# Side-chain changes in a minibinder against a sigma-70 region 2 domain

The target is an RNA polymerase sigma-70 region 2 domain-containing protein from unclassified Chloroflexota. Its largely helical site mixes aromatic and small aliphatic side chains with acidic and basic ones. A binder must therefore shield nonpolar surface from water without stranding the charges nearby. The structures described here are computed, as is every judgment that a change strengthens, weakens or preserves binding.

Target sequence: MTSLALDSASIASTVERAIAGDEFAFARIVAAYHLDLVRVAFVVCGDEGLAEDAAQAAWWIAWRKLPTLRDHDRVKPWLVAVAANEARKLIKREHRHGVVELKVAADPSSEADCAGAIDHVDLANALRHLKPEDRALVALRYAADLDSTELAPVLGISPSGVRTRLSRLLDRLRKELGDD

Starting minibinder, 67 residues: MSEEEYILIHIKGQKAPPTGDAESLIALLDRVIEHPDLSPELRRLFRRLKRYVERKAEEEAEDEDED

In silico complex, binder last:
């Protein structure tokens, strides 16, 4: 895949041009971040179709709300947070409409296999044991690579609060993965 | 500051009308999809987004007509 990343110096100007109606500026933003949105949404919802739906919903919201973004350099944190939120909403709808058990994939039906194969399955299982909002935090930190300073305004808490929540989640994940 | 107030005010808490509409985005996507330098993956992405937006516009029209 050819690089579609925007350098940081041009991110704010691309956002400003998209707001002004430059057709290619909005498309460049979509091309640059769509995979991040899908990845974040997938960690939250665990379903490729729902993750794609969440990312599409996020782009529709972005089109309508981009002019209200206060800091144009922070478009990525904002976009992936929108996608995470839409994924959380889709999970709630699935529960209400008769998806009775959105199952946490906690079935390690495999035997004690190689550490590599076990690592991927065990991580997926551990993530599914988290609440959707905790999965969203993990997704934003590690799938979207946002640090605590970037996450703080997205979550409406202090950077130290973000670090504390992440530390607790990481300890829980290590416990699940280590089986000590 | 409230985490919902900061983000959801920009996404859900806004009471003002949207600044972009479905027709404008669809027109934008039609022009982008036809660009000769677009990769097949990006063309597929933008077609999916266009279809999503068309569906949302249809849902809004149905709600207005009460059909």
């Amino acid at each position: 895949m050819t690089s579609l990343a925007l350098d940081s110096a041009s991110i704010a100007s691309t956002v400003e041009r998209a707001i002004a109606g430059d057709e290619f500026a909005f498309a460049r933003i979509v091309a640059a971040y769509h995979l991040d949105l899908v990845r974040v949404a997938f960690v939250v919802c665990g379903d490729e179709g729902l993750a794609e739906d969440a990312a599409q919903a996020a782009w529709w919201i972005a089109w309508r709300k981009l002019p209200t973004l206060r800091d144009h350099d922070r478009v990525k944190p904002w976009l992936v947070a929108v996608a995470a939120n839409e994924a959380r909403k889709l999970i709630k709808r699935e529960h209400r409409h008769g998806v009775v058990e959105l199952k946490v994939a906690a079935d390690p039906s495999s035997e004690a296999d190689c550490a590599g194969a076990i690592d991927h399955v065990d991580l997926a299982n551990a993530l599914r044991h988290l609440k959707p909002e905790d999965r969203a935090l993990v997704a934003l930190r590690y799938a979207a690579d946002l640090d605590s300073t970037e996450l703080a305004p997205v979550l409406g808490i202090s950077p130290s609060g973000v670090r504390t929540r992440l530390s607790r989640l990481l300890d829980r994940l290590r416990k699940e993965l280590g089986d000590d | 500051m409230s985490e919902e107030e900061y983000i959801l005010i920009h996404i859900k808490g806004q009471k003002a009308p949207p600044t972009g509409d479905a027709e404008s985005l669809i027109a934008l996507l039609d022009r982008v999809i036809e660009h000769p330098d677009l990769s097949p993956e990006l063309r597929r992405l933008f077609r999916r987004l266009k279809r999503y937006v068309e569906r949302k516009a249809e849902e809004e029209a149905e709600d207005e007509d009460e059909d």

Each round alters the working design, the best binder obtained up to that point. All changes refer to the binder.

## Round 1: p.Ala22Gln and p.Leu25Val

Computationally, the binder carrying p.Ala22Gln and p.Leu25Val compares very unfavorably with the starting design, which is kept. Both positions lie in helix 2, where Ala22 rests against target Trp60 and Leu25 meets target Phe26, Trp60 and Trp63. The variant cannot be placed reliably, so its contacts are unknown. Glutamine may crowd Trp60, while the shorter valine may leave the aromatic cluster underfilled.

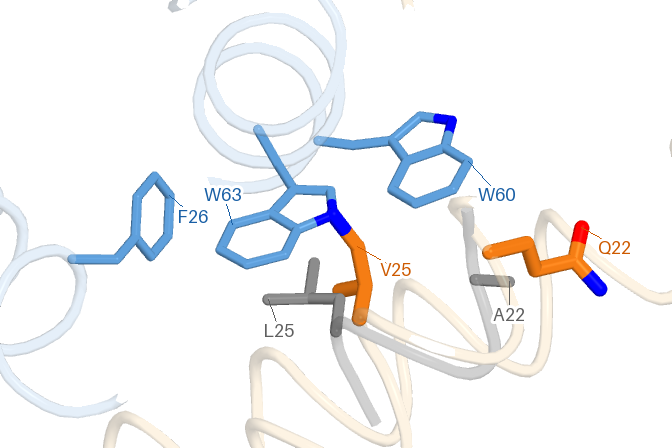
p.Leu25Val and p.Ala22Gln beside target Phe26, Trp60 and Trp63, with old side chains gray, new ones orange and target residues blue. Only one of the repeated predictions is pictured each time, with dashes for its possible hydrogen bonds; the text counts only contacts that most of the models share.

## Round 2: p.Leu25Met and p.Tyr52Lys

The p.Leu25Met and p.Tyr52Lys variant looks like a large step backward in the prediction and is discarded. Leu25 sits in the aromatic cluster, and Tyr52 in helix 3 covers target Gln56, Ala57 and Trp60. No dependable complex emerges. Methionine is nonpolar but more flexible than leucine, and lysine replaces a broad ring with a charged chain; either could loosen the fit around Trp60.

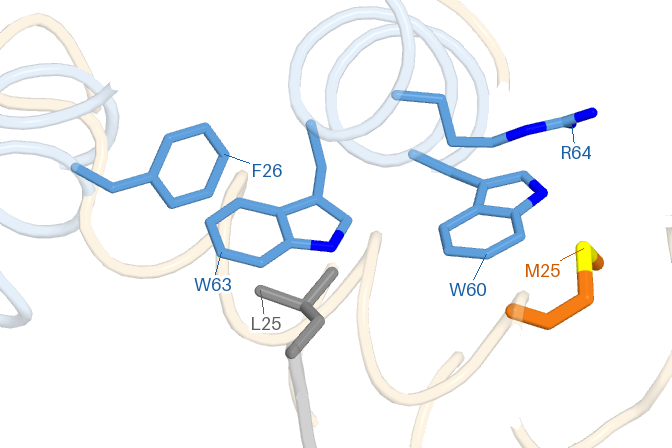
p.Leu25Met, laid onto the earlier design's pose, with target Phe26, Trp60, Trp63 and Arg64.

## Round 3: p.Leu45Ser and p.Arg48Val

As a variant of the working design, p.Leu45Ser with p.Arg48Val is a weaker predicted binder and is dropped. In helix 3, Leu45 contacts target Val30 and His34, and Arg48 forms a salt bridge with target Glu52. The variant sits differently, with Ser45 only grazing target His34 and Gln56, and Val48 leaning on Gln56. Losing the salt bridge is a plausible cost, although it cannot be separated from the smaller side chain at 45.

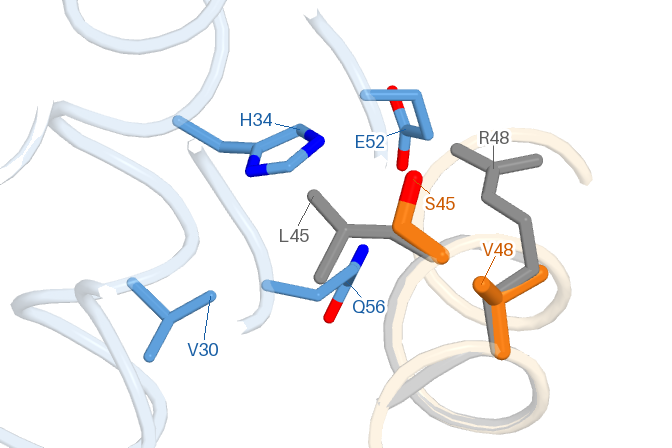
p.Leu45Ser and p.Arg48Val with target Val30, His34, Glu52 and Gln56.

## Round 4: p.Glu5Asn and p.Pro18Ala

In the calculation, the binder carrying p.Glu5Asn and p.Pro18Ala compares favorably with the working design and replaces it. Position 5, in helix 1, has no persistent target contact with either side chain. Pro18, in a loop, brushes target Arg64, whereas Ala18 makes no lasting contact. The binder repositions, perhaps helped by a freer loop, but the contacts do not explain the gain.

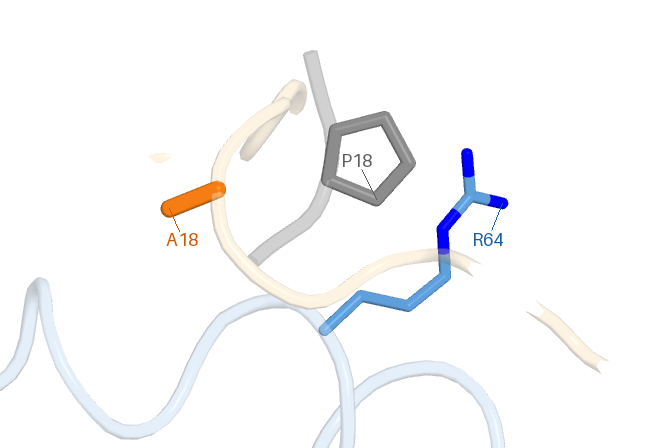
p.Pro18Ala with target Arg64.

## Round 5: p.Phe46Arg and p.Leu49Ile

The p.Phe46Arg and p.Leu49Ile variant appears to be a major setback for modelled binding and is rejected. In helix 3, Phe46 covers target Ala27 and Val30, while Leu49 lies against target Gln56 and Trp59 and has a backbone hydrogen bond with Gln56. The variant has no credible placement. Arginine would bring a charge onto a nonpolar patch, and isoleucine's branching near the backbone may fit less well than leucine's.

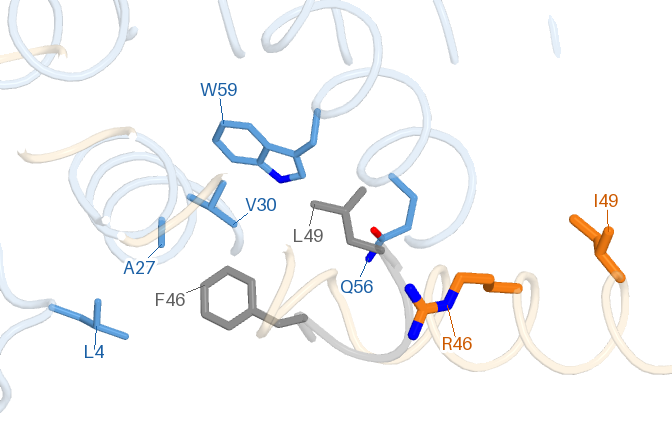
p.Leu49Ile and p.Phe46Arg, laid onto the earlier design's pose, with target Leu4, Ala27, Val30, Gln56 and Trp59.

## Round 6: p.Asp21Ser and p.His35Val

With p.Asp21Ser and p.His35Val, the design is a stronger predicted binder, and both changes are carried forward. These loop positions keep their partners: Ser21 retains the backbone hydrogen bond with target Trp63, and Val35, like histidine, contacts target Phe24. Elsewhere, binder Ile11 reaches target Asn85, and binder Lys12 and Ala16 gain backbone hydrogen bonds with target Trp78 and Lys65, respectively. Shedding polarity beside aromatic rings may help, though neither change is tested alone.

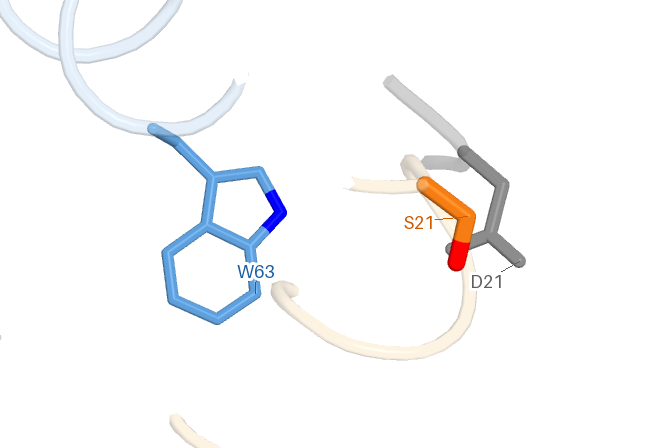
p.Asp21Ser with target Trp63.

## Round 7: p.Lys12Leu and p.Leu28Trp

The binder carrying p.Lys12Leu and p.Leu28Trp is computed to bind far less favorably, so the working design stands. Leu28, in helix 2, contacts target Glu23 and Trp63. Tryptophan keeps both, adds target Phe26 and Ala27, and hydrogen-bonds to the Glu23 backbone. Leu12 loses the loop's hydrogen bond with target Trp78, only skimming it and target Lys65.

Binder Glu4, His10 and Ser24 gain contacts, while Ile7, Ile11 and Ala16 lose some. The bulky indole may force a poorer overall fit, but the change at 12 could also be responsible.

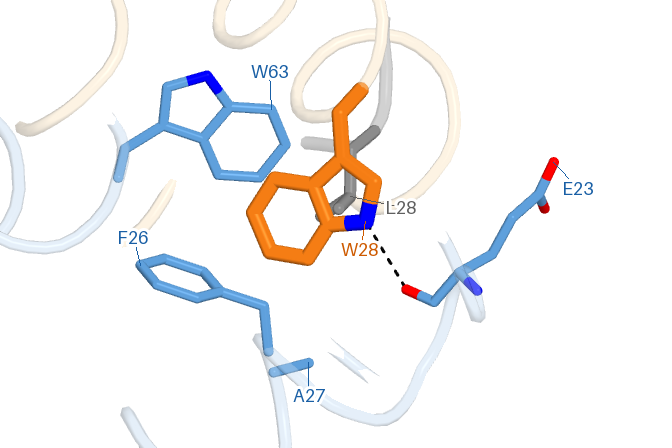
p.Leu28Trp with target Glu23, Phe26, Ala27 and Trp63.

## Round 8: p.Leu25Val and p.Val32Glu

The pairing of p.Leu25Val with p.Val32Glu looks like a steep predicted decline and is not retained. Leu25 fills the aromatic cluster, and Val32, further along helix 2, contacts target Phe24 and Ala27. The modelling finds no trustworthy arrangement. A carboxylate would be costly to bury here, and the recurrence of p.Leu25Val in a failing pair casts suspicion on that change too.

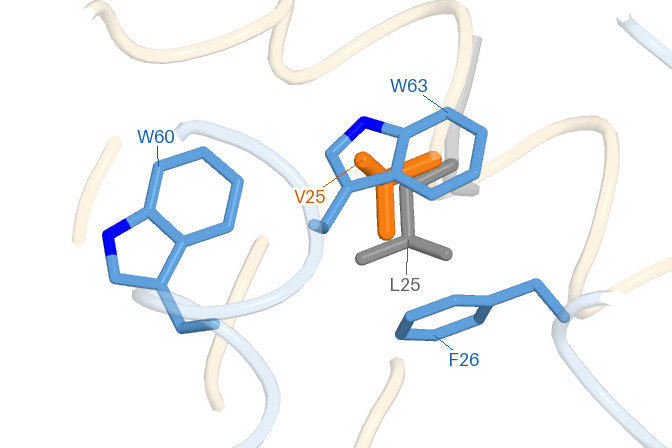
p.Leu25Val, laid onto the earlier design's pose, with target Phe26, Trp60 and Trp63.

## Round 9: p.Ile7Val and p.Ala22Trp

The variant with p.Ile7Val and p.Ala22Trp is a much weaker predicted binder and is set aside. Ile7, in helix 1, contacts target Glu133, Leu137 and Leu155, whereas Val7 only grazes target Trp78. Trp22 still meets target Trp60, but the binder moves, losing the Ile11 contacts with target Val82 and Asn85 and the Lys12 hydrogen bond. A large ring in alanine's place may push the binder out of position.

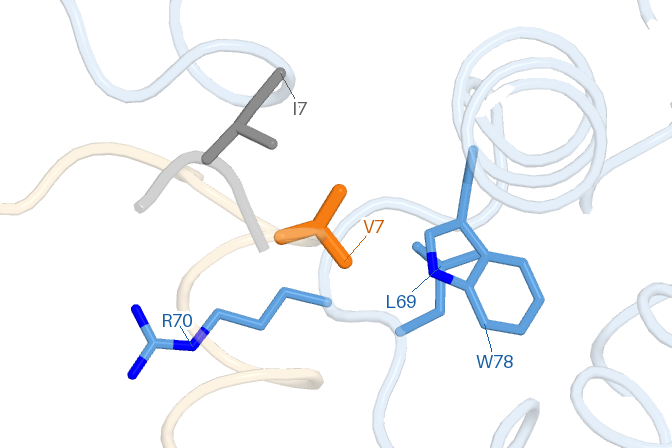
p.Ile7Val, with the old binder laid onto the new pose, and target Leu69, Arg70 and Trp78.

## Round 10: p.Glu4Asp and p.Val32Phe

Computationally, the binder carrying p.Glu4Asp and p.Val32Phe falls far below the working design and is discarded. Glu4, in helix 1, has no stable target contact, while Val32 sits against target Phe24 and Ala27. The variant's binding mode is unresolved. Since aspartate preserves the charge at 4, crowding by Phe32 is the likelier cause, though this is not established.

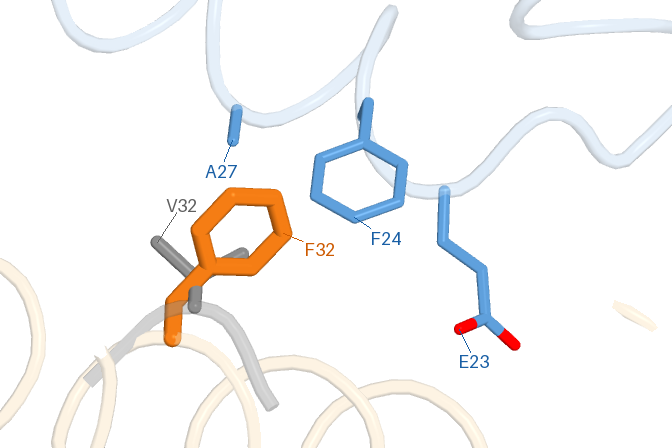
p.Val32Phe with target Glu23, Phe24 and Ala27.

## Round 11: p.Ala18Pro and p.Ala22Met

The p.Ala18Pro and p.Ala22Met variant looks like a severe loss in the model and is rejected. Ala18 by now contacts target Arg64, which the restored proline does not. Met22 stays against target Trp60, but the binder is displaced and Ile7 loses its partners. Glutamine, tryptophan and methionine at 22 all accompany large losses, suggesting limited room, although proline may contribute here.

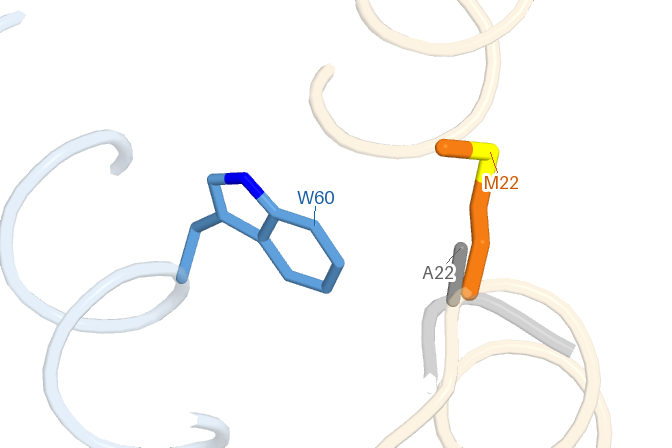
p.Ala22Met with target Trp60.

## Round 12: p.His10Tyr and p.Lys12Arg

As a variant of the working design, p.His10Tyr with p.Lys12Arg is predicted to bind about equally well and is not adopted. His10, in helix 1, lightly touches target Val154 and Leu155, and Lys12 has its backbone hydrogen bond with target Trp78. Neither replacement holds a contact, and binder Ile7 leaves target Glu133, Leu137 and Leu155. These peripheral interactions apparently contribute little.

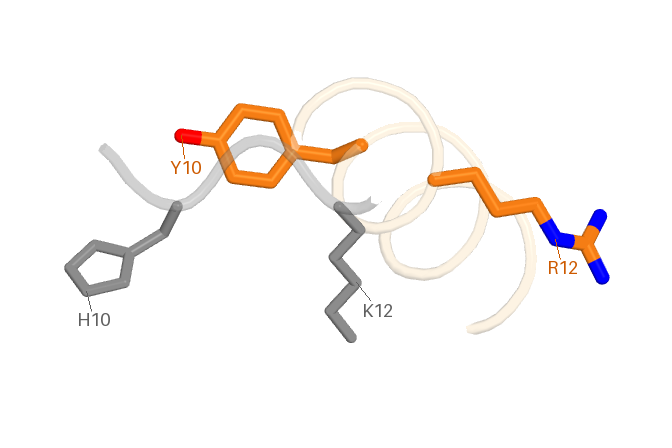
p.Lys12Arg and p.His10Tyr, with the old binder laid onto the new pose and no target residue near enough to draw.

## Round 13: p.Val32Ala and p.Leu45Asp

The binder carrying p.Val32Ala and p.Leu45Asp compares favorably in the prediction and becomes the working design. Ala32 only skims target Phe24 and Ala27, which valine contacted more fully, along with target Leu4. Asp45 keeps target His34, gives up target Val30 and lies near the like charge of target Glu52, none of which explains a gain.

Meanwhile, binder Leu28 reaches target Ala27 and binder Val35 reaches target Leu4, while the Ile7 contacts lapse. A smaller residue at 32 may let helix 2 settle closer, consistent with the poor results for glutamate and phenylalanine, but its effect is not isolated.

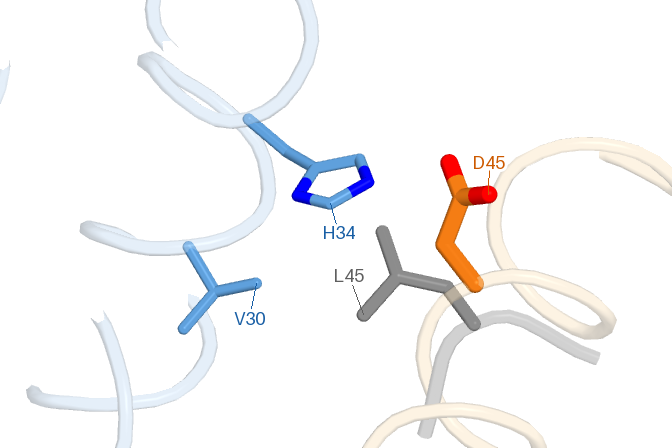
p.Leu45Asp with target Val30 and His34.

## Round 14: p.Lys15Phe and p.Leu42Phe

The p.Lys15Phe and p.Leu42Phe variant looks like a large predicted step backward and is dropped. Loop position 15 makes no sustained target contact before or after. In helix 3, Phe42 meets target Ala31 as leucine does, but the binder changes position. The ring may be too bulky there, or an exposed Phe15 may be unfavorable; the contacts do not decide the matter.

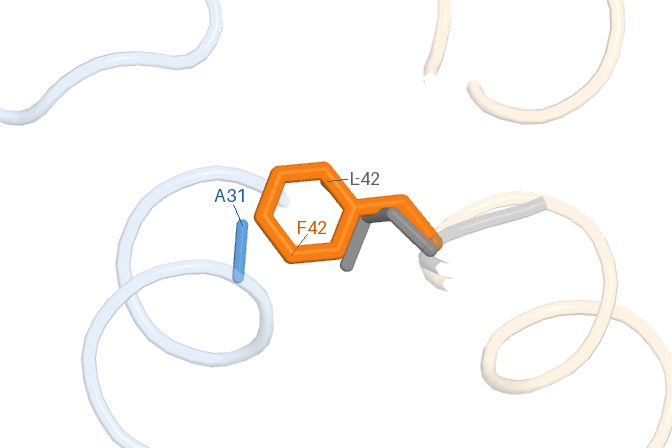
p.Leu42Phe with target Ala31.

## Round 15: p.Lys12Pro and p.Ala16Ile

With p.Lys12Pro and p.Ala16Ile, the design is a weaker predicted binder, and neither change is kept. Proline removes the like-charge approach of Lys12 to target Arg70, position 16 remains without a lasting contact, and binder Ile9 gains target Val82. These differences do not account for the decline, which may reflect a more constrained loop backbone.

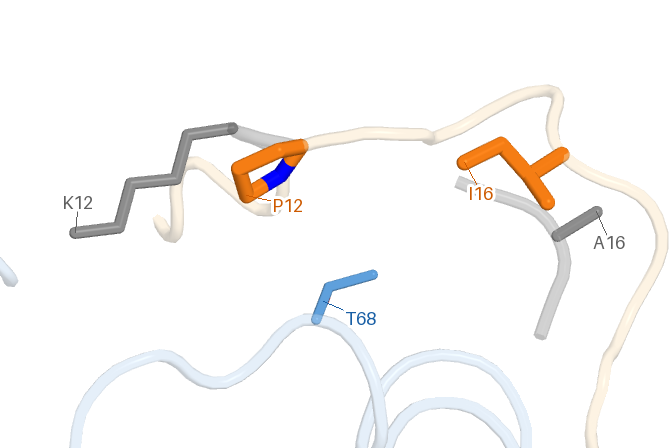
p.Lys12Pro and p.Ala16Ile, with the old binder laid onto the new pose, and target Thr68.

## The resulting design

The best design comes from round 13 and carries p.Glu5Asn, p.Pro18Ala, p.Asp21Ser, p.Val32Ala, p.His35Val and p.Leu45Asp. It is predicted to bind far better than the starting design, with a confidently modelled interface.

Final sequence: MSEENYILIHIKGQKAPATGSAESLIALLDRAIEVPDLSPELRRDFRRLKRYVERKAEEEAEDEDED

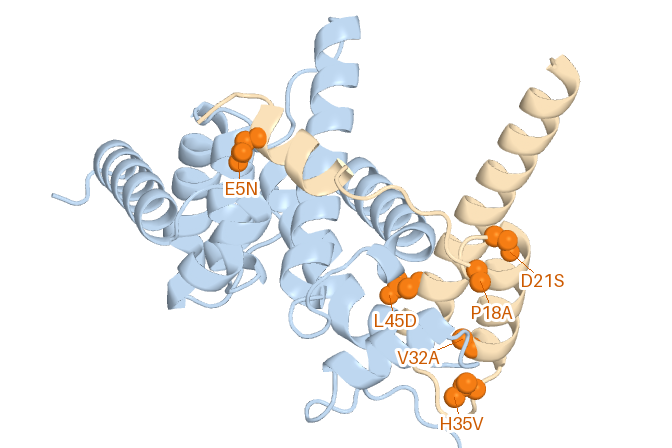
The whole final complex, with the target pale blue, the binder pale orange and side chains that differ from the start shown as orange spheres.

## What the target wants from a binder

The predictions favor a close, mostly nonpolar fit by helices 2 and 3, although paired changes leave individual preferences inferred. Around target Phe26, Trp60 and Trp63, they favor a small Ala22, leucines at 25 and 28, and an aromatic Tyr52, with binder Val53 and Lys56 also covering Trp60. They support keeping Leu42 against target Ala31, Phe46 over target Leu4, Ala27 and Val30, and Leu49 against target Gln56 and Trp59. Compact, uncharged residues appear to suit binder positions 21, 32 and 35.

Charges are best placed at the rim, where binder Arg31, Arg48 and Glu60 pair with target Glu23, Glu52 and Arg64, respectively. Position 45 can accommodate aspartate, and the contacts of helix 1 appear largely dispensable. The predictions disfavor added bulk at 22, 28, 32 and 42, replacement of Leu25, charged residues at 32, 46 and 52, and extra contacts bought at the expense of the overall fit.